Designing a nanobody against a Bifidobacterium DNA-binding protein

The target was a DNA-binding protein from Bifidobacterium, possibly a single domain of it: MATDMLPKYVRDISDRLDVLADTVRDVFDTIYVNEEEAMRFLGVGRDFFRRYYKPFCGLKQGNTMTYRKSELLARRERLRSELGGSRAVDSE

The starting binder was a nanobody, numbered here sequentially along its chain: EVQLQASGGGLVQAGGSLRLSCAASRSILSVKYAGWYRQAPGKQRELVASITRYGNLYYPDSVKGRFAISRDNAENTVYLQMNSLKPEDTAVYYCNTWKGRSRDFWGQGTQVTVSS

Predicted starting complex, target first:
Amino acid sequence: MATDMLPKYVRDISDRLDVLADTVRDVFDTIYVNEEEAMRFLGVGRDFFRRYYKPFCGLKQGNTMTYRKSELLARRERLRSELGGSRAVDSE
Amino acid sequence: EVQLQASGGGLVQAGGSLRLSCAASRSILSVKYAGWYRQAPGKQRELVASITRYGNLYYPDSVKGRFAISRDNAENTVYLQMNSLKPEDTAVYYCNTWKGRSRDFWGQGTQVTVSS
Repeated sequence: MATDMLPKYVRDISDRLDVLADTVRDVFDTIYVNEEEAMRFLGVGRDFFRRYYKPFCGLKQGNTMTYRKSELLARRERLRSELGGSRAVDSE
Repeated sequence: EVQLQASGGGLVQAGGSLRLSCAASRSILSVKYAGWYRQAPGKQRELVASITRYGNLYYPDSVKGRFAISRDNAENTVYLQMNSLKPEDTAVYYCNTWKGRSRDFWGQGTQVTVSS
């Protein structure tokens, strides 16, 4: 195997593992049936959820909005990174 | 290790349109968030559009109805269609993909200038 091909093989395997992890997560994920259950899981208040989570999360099923646990956790992680990494934004 | 190449910026008259493209050097299938941010001189970088792995869309009120994000997983490309452009949309636009944890990747930016 040529040396210039090795990084590509490692990247390809990593990408396929990411997709596999997503597939497994999708099969075993928890679905919260309304925003109250999602809020309870996250431990956040209604105004905070509606400002920082609801615009980014949710699956419409007819007249209702349900929330995938993995999506809520991804949003929480992203939000913590954004708030922790930008002090100037927080002060405004 | 993921390289993002943003393009499509330029000078445009107010009311005009531009389409930005962000080509990724690796698969975007497992990206949890893809998004476009902008930064005007003297301002903080702000999110103007994002799309999740499940297709959930976000836009701030300042651009809602005028901007549209989309992704093409087969081409590993994220797009931002900008319509009804205003001088206040003038900024450097950056694309971003995030796969969770520290796997946060940024393009170098493309300048958008909207003249009145």

Every structure and binding outcome below is a prediction from computer modelling, not a measurement.

The first round tried D104P in the binder's CDR3, where the aspartate formed a salt bridge with R78 on a target helix. With this swap, predicted engagement with the target was severely impaired. Proline made no lasting contact, and the binder's Y37 and N96 also lost their hydrogen bonds to R78. Removing the negative charge and stiffening the backbone probably unsettled the whole arrangement around that arginine.

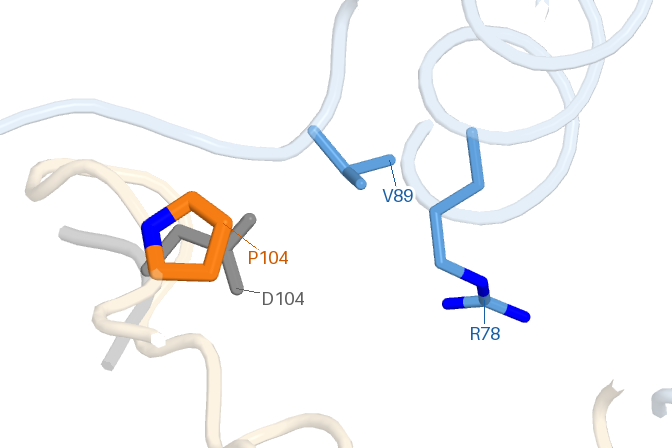
The D104P swap near target R78 and V89, with the old side chain in gray, the new one in orange and target residues in blue. Here and below, any dashes link polar atoms that lie close in one sampled model; some don't hold up in repeat predictions, and the text doesn't count them.

Round 2 tried N96D, also in CDR3, where the asparagine hydrogen-bonded to target R78. The swap was predicted to render the binder far less potent than the parent sequence. No reliable bound arrangement emerged, so the cause is uncertain. An acid beside an arginine looks attractive, but the binder's D104 already paired with R78, and another negative charge nearby may have been hard to accommodate.

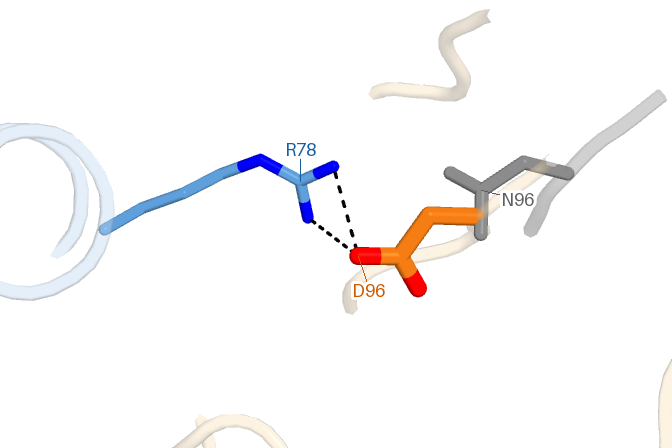
The N96D swap, shown with target R78.

Round 3 tried R26Y in CDR1. The arginine formed a salt bridge with target D15 and, despite their like charges, lay against target R11 and hydrogen-bonded to its backbone. With tyrosine there, the target was expected to be held more weakly. The ring still rested on R11, but the polar links were gone, suggesting that they were worth more than relief from the charge repulsion.

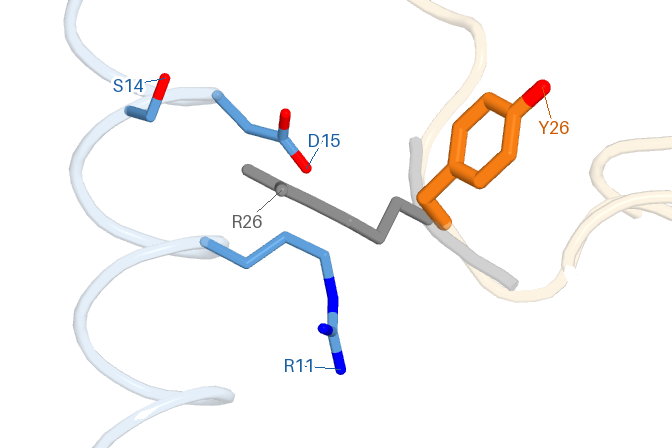
The R26Y swap, shown with target R11, S14 and D15.

In round 4, W98F changed a CDR3 tryptophan that lay across A74, E77 and R78 on a target helix. Predicted affinity after the swap was sharply reduced. Phenylalanine kept E77 and R78 but no longer reached A74, which the binder's K32 now touched. In this sequence, the smaller ring may have covered the helix less effectively.

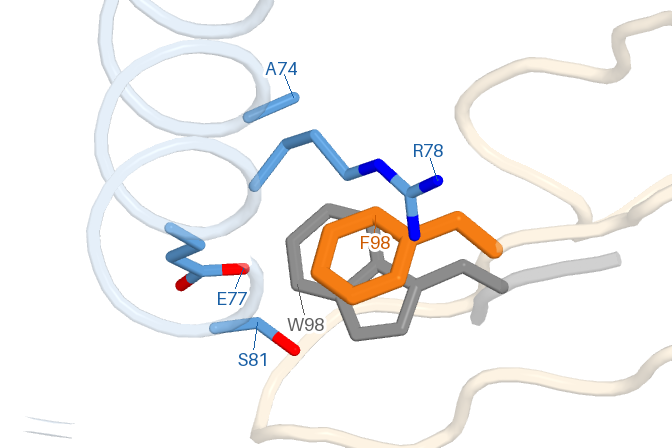
The W98F swap, shown with target A74, E77, R78 and S81.

Round 5 tried Y54S in CDR2, where the tyrosine hydrogen-bonded to target D26 and leaned on D26, R68 and E71. With serine in place, the binder roughly matched the parent sequence in predicted binding, and the swap was not kept. Serine hydrogen-bonded to target E71 through both backbone and side chain, while the binder's T52 and N56 lost their bonds to it. The ring seemed dispensable, perhaps because the loop could trade one set of contacts for another.

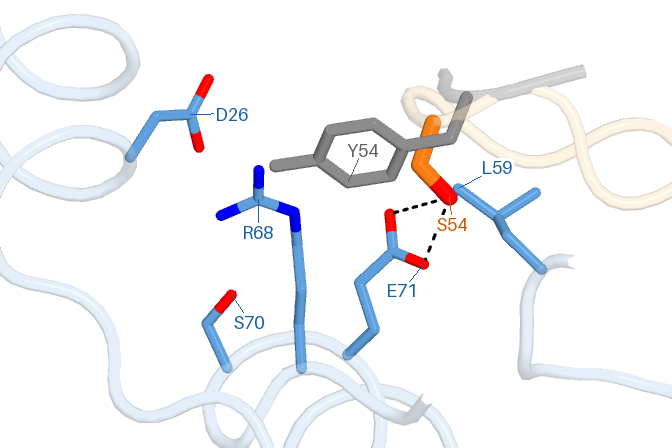
The Y54S swap, shown with target D26, L59, R68, S70 and E71.

Round 6 tried S27G in CDR1, where the serine sat against target D15. Set against the parent sequence, the variant was predicted to be a much weaker binder. Glycine only grazed D15, the binder's R26 lost its bond to the R11 backbone, and its R103 lost a salt bridge with target D18. Glycine's flexibility may have loosened a loop that positioned its neighbours.

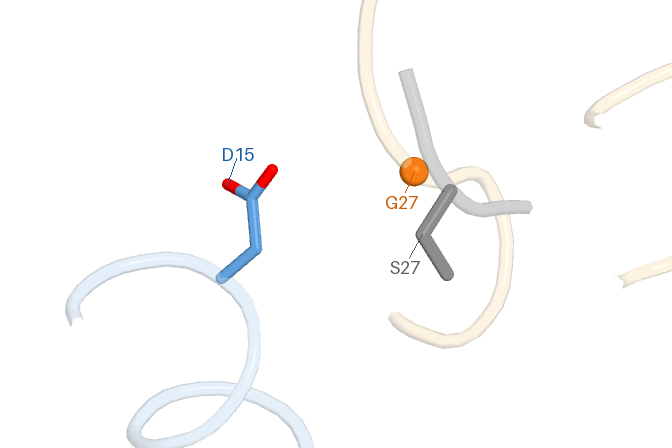
The S27G swap, shown with target D15.

Round 7 tried R53H in CDR2, where the arginine lay along target D22 and formed salt bridges with D22 and D26. Once the binder took on histidine, its modelled engagement was impaired. The new side chain merely brushed D26. Being shorter and mostly uncharged at neutral pH, histidine was probably a poor partner for this acidic stretch of helix.

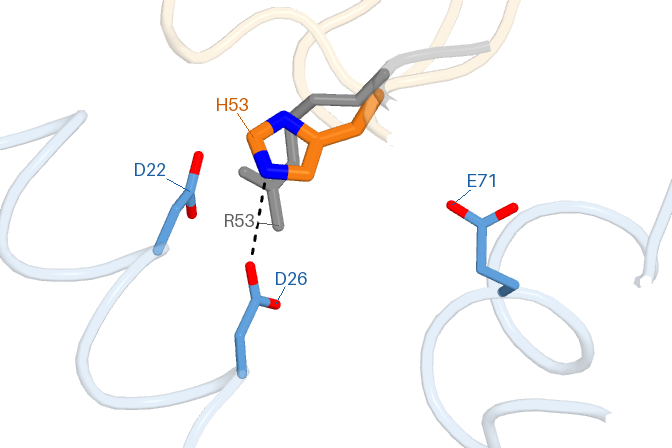
The R53H swap, shown with target D22, D26 and E71.

Round 8 tried Y54L, replacing the CDR2 tyrosine that bonded to target D26 and touched R68 and E71. The swap was predicted to make the binder more potent, and this variant became the parent sequence. Leucine nestled against E71 and against L59 on a target strand. The binder's N56 left E71, settling against target F56 and C57 and bonding to the C57 backbone. Since serine had brought no gain, the benefit probably came from leucine's hydrophobic fit and the accompanying shift of N56, rather than from simply removing the ring.

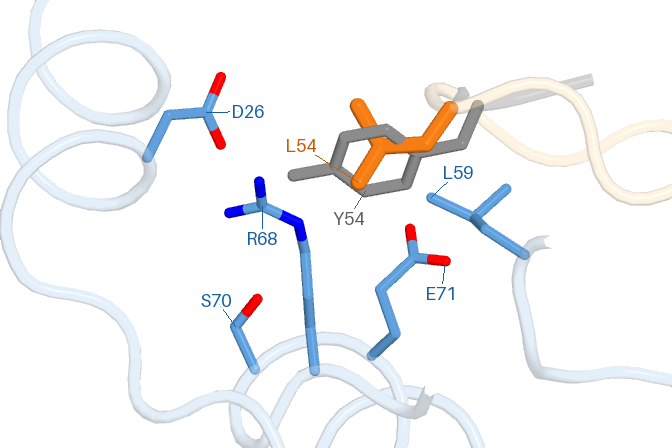
The Y54L swap, shown with target D26, L59, R68, S70 and E71.

Round 9 tried R101I in CDR3, where the arginine's backbone hydrogen-bonded to target E77. With isoleucine, the target was expected to be held about equally tightly, and the parent sequence stayed. The backbone bond survived, and the new side chain also touched E77. A contact made by the main chain can tolerate different side chains, which likely explains the indifference.

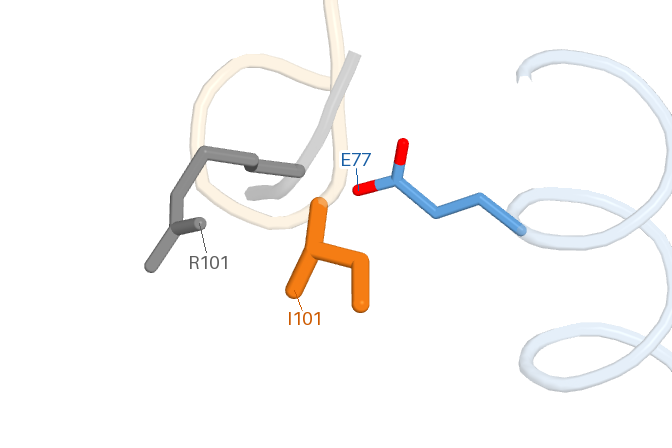
The R101I swap, shown with target E77.

In round 10, T52R changed a CDR2 threonine that by now only skimmed target F56 and E71. Computed affinity after the swap was reduced. Arginine formed a salt bridge with E71, bonded to its backbone and lay against target R75, while the binder's N56 lost its bond to the C57 backbone. The new contacts looked favourable, but the bulk may have crowded the site or brought positive charge too near R75.

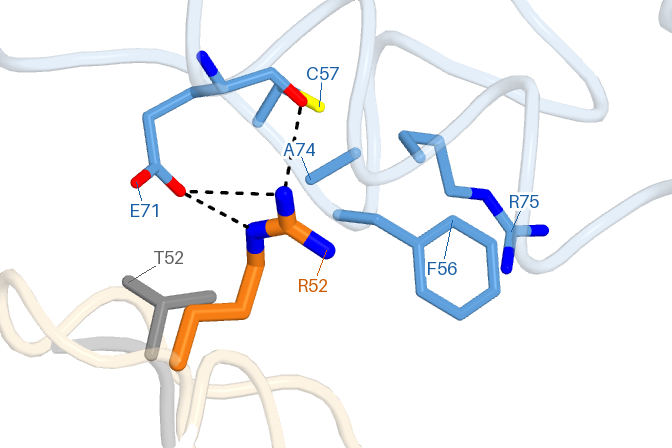
The T52R swap, shown with target F56, C57, E71, A74 and R75.

Round 11 tried N56D in CDR2. The asparagine rested on F56 and C57 of the target and hydrogen-bonded to the backbone of its loop residues C57 and G58. With aspartate in place, the binder fell far short of the parent sequence in predicted binding. It touched C57 and G58 without those bonds, and its charge sat close to target E71. Repulsion and the loss of the amide's hydrogen-bond donor were both plausible causes.

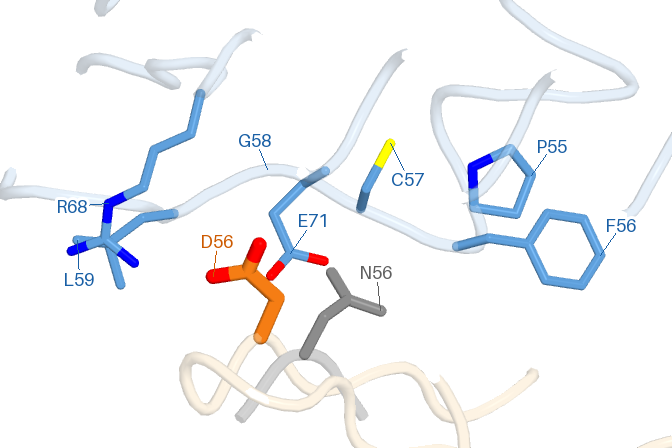
The N56D swap, shown with target F56, C57, G58 and E71.

Round 12 tried W98Y, at the CDR3 tryptophan spanning target A74, E77 and R78. The variant was modelled as a much weaker binder than the parent sequence. Tyrosine touched and hydrogen-bonded to E77 but let go of A74 and R78, and the binder's N56 lost its contacts with target F56 and C57. The hydroxyl may have drawn the ring toward E77 at the expense of the wider fit.

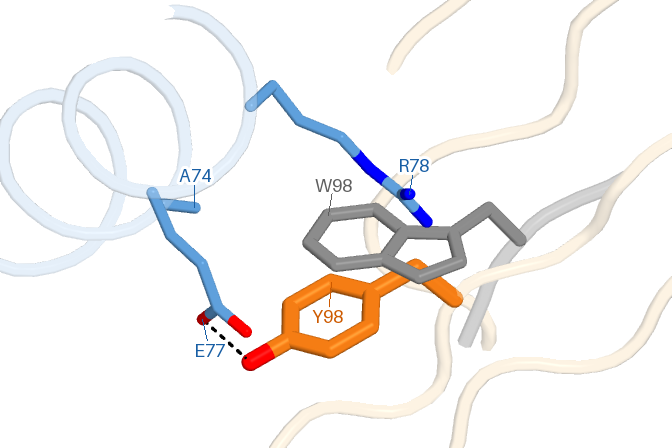
The W98Y swap, shown with target A74, E77 and R78.

Round 13 tried K32W in CDR1, where the lysine sat near the like charge of target R25. When the binder took on tryptophan, its predicted engagement was greatly impaired. The ring touched target R25, S70, E71 and A74, while the binder's N56 came away from F56. These contacts do not readily explain so large a loss, though the ring may have been too bulky, or the lysine's charge useful near the target's acids.

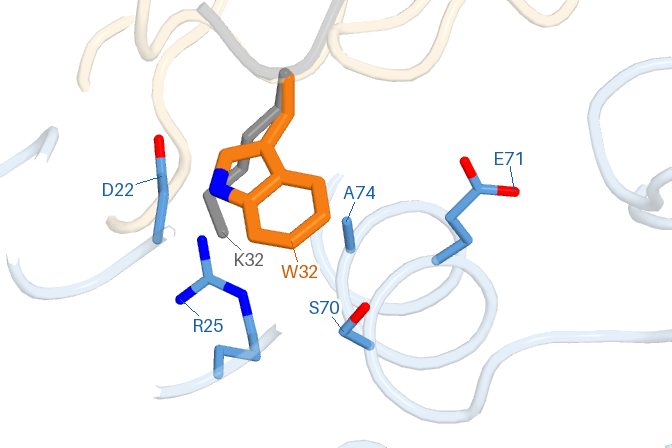
The K32W swap, shown with target D22, R25, S70, E71 and A74.

Round 14 tried T52S, at the CDR2 threonine that lightly touched target F56 and E71. The swap was predicted to render the binder more potent, and it joined Y54L in the parent sequence. Serine hydrogen-bonded to E71 and the binder's Y33 gained contact with target F56, although N56 lost its bond to the C57 backbone. Dropping the methyl group probably let the hydroxyl reach E71 more easily. Together with the arginine result, this suggested a site with little spare room.

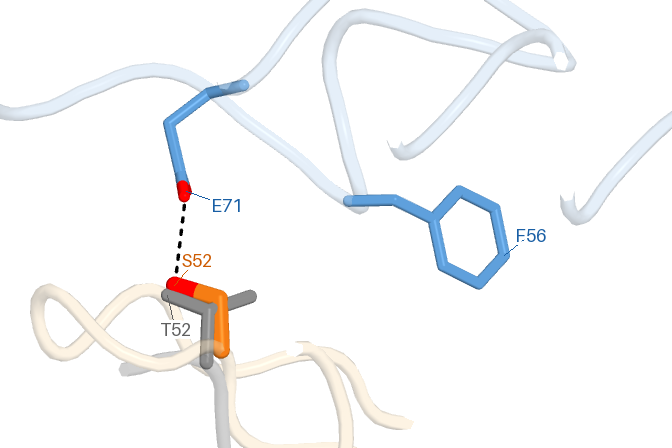
The T52S swap, shown with target F56 and E71.

Round 15 tried R101Y, at the CDR3 arginine whose backbone bonded to target E77. With tyrosine, the predicted hold on the target was about as tight as before, and the swap was set aside. The backbone bond persisted, and the binder's N56 gained one to the backbone of target P55. As with isoleucine, the side chain at 101 seemed to matter little.

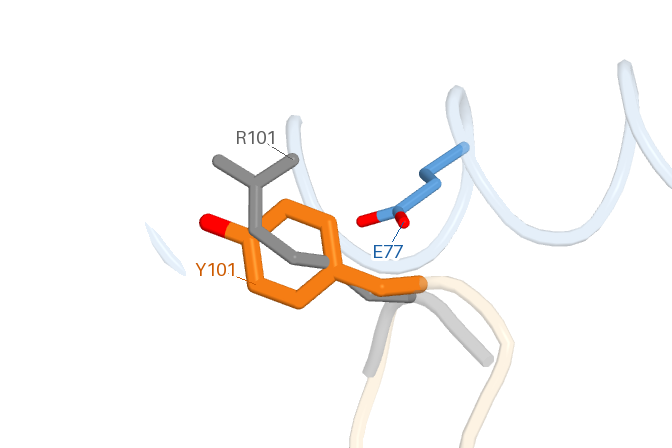
The R101Y swap, shown with target E77.

Round 16 returned to R53H, now alongside L54 and S52, with the arginine still bridging target D22 and D26. Predicted affinity after the swap was greatly reduced. Histidine lay against target E71 and formed no salt bridges. A loss in both backgrounds supported the idea that this position needed a long, positively charged side chain.

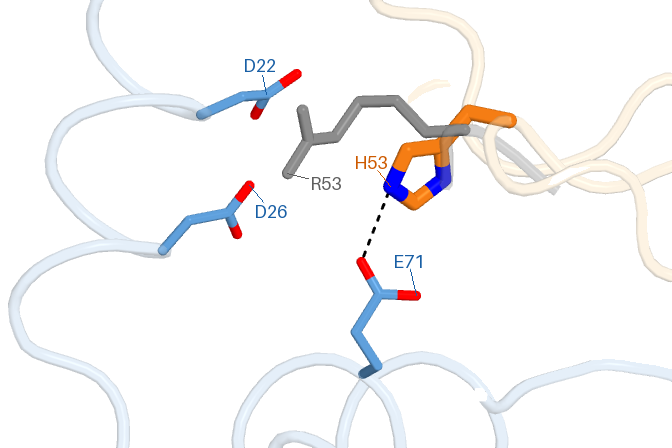
The R53H swap, shown with target D22, D26 and E71.

Round 17 tried L29I in CDR1, where the leucine rested on V19 of a target helix. With isoleucine in place, the binder was about level with the parent sequence in modelled binding, so leucine stayed. Isoleucine kept the V19 contact, and the binder's S27 gained a backbone hydrogen bond to target D15. Either hydrophobic shape apparently served this spot.

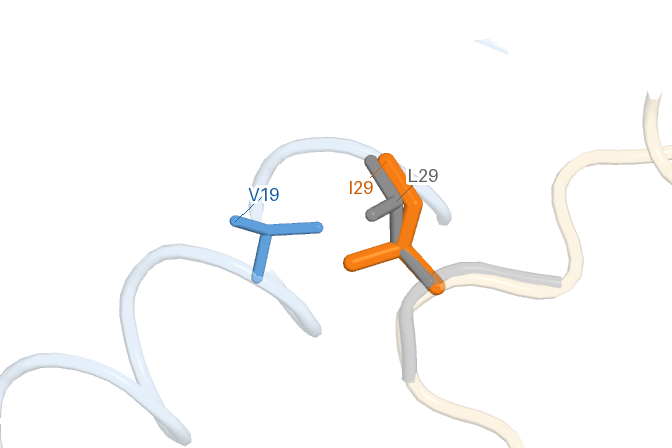
The L29I swap, shown with target V19.

Round 18 revisited W98F in the parent sequence carrying L54 and S52, where the tryptophan still covered target A74, E77 and R78. The variant was predicted to be a roughly equivalent binder and was not kept. Phenylalanine again held E77 and R78 but missed A74. Elsewhere, the binder's S27 and N56 gained hydrogen bonds, while R26 lost one and K99 and R103 lost salt bridges. These contacts do not explain the difference from round 4, but losing A74 was evidently not always costly, and the swap's effect seemed to depend on the surrounding sequence.

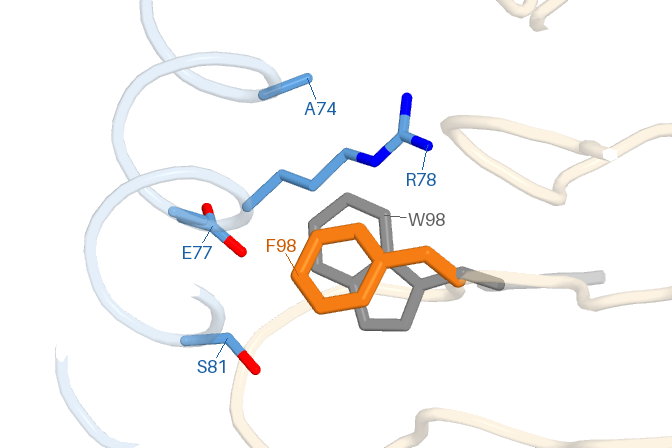
The W98F swap, shown with target A74, E77, R78 and S81.

The best design overall carried Y54L and T52S. It was predicted to bind far better than the starting nanobody, with a confidently modelled interface, and its sequence was: EVQLQASGGGLVQAGGSLRLSCAASRSILSVKYAGWYRQAPGKQRELVASISRLGNLYYPDSVKGRFAISRDNAENTVYLQMNSLKPEDTAVYYCNTWKGRSRDFWGQGTQVTVSS

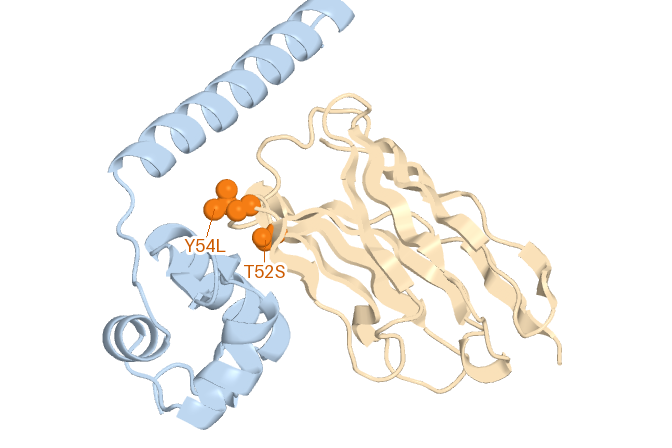
The whole final complex, with the target in pale blue, the binder in pale orange and the changed side chains, S52 and L54, as orange spheres.

Taken together, the predictions favoured positive side chains facing the target's acidic helix: binder R26 and K99 at D15, R103 at D18, and R53 at D22 and D26, although only R26 and R53 were tested directly. Alongside them, they favoured keeping serine at binder position 27 and either leucine or isoleucine at 29, against target V19. Target R78 was best met by the binder's acidic D104 and neutral N96, with tryptophan at 98 the most dependable cover for target A74, E77 and R78. In CDR2, they favoured a small hydroxyl at 52 for target E71, leucine at 54 against target L59, and a neutral amide at 56 beside the target's C57 and G58. The binder's Y33 and Y58, never swapped, flanked target F56, while position 101 bonded through its backbone and tolerated varied side chains.

The predictions argued against aspartate at binder positions 56 or 96, large replacements at 32 or 52, glycine at 27, proline at 104, tyrosine at 98, and giving up the arginines at 26 and 53. They favoured a close fit with suitable charge over simply adding contacts.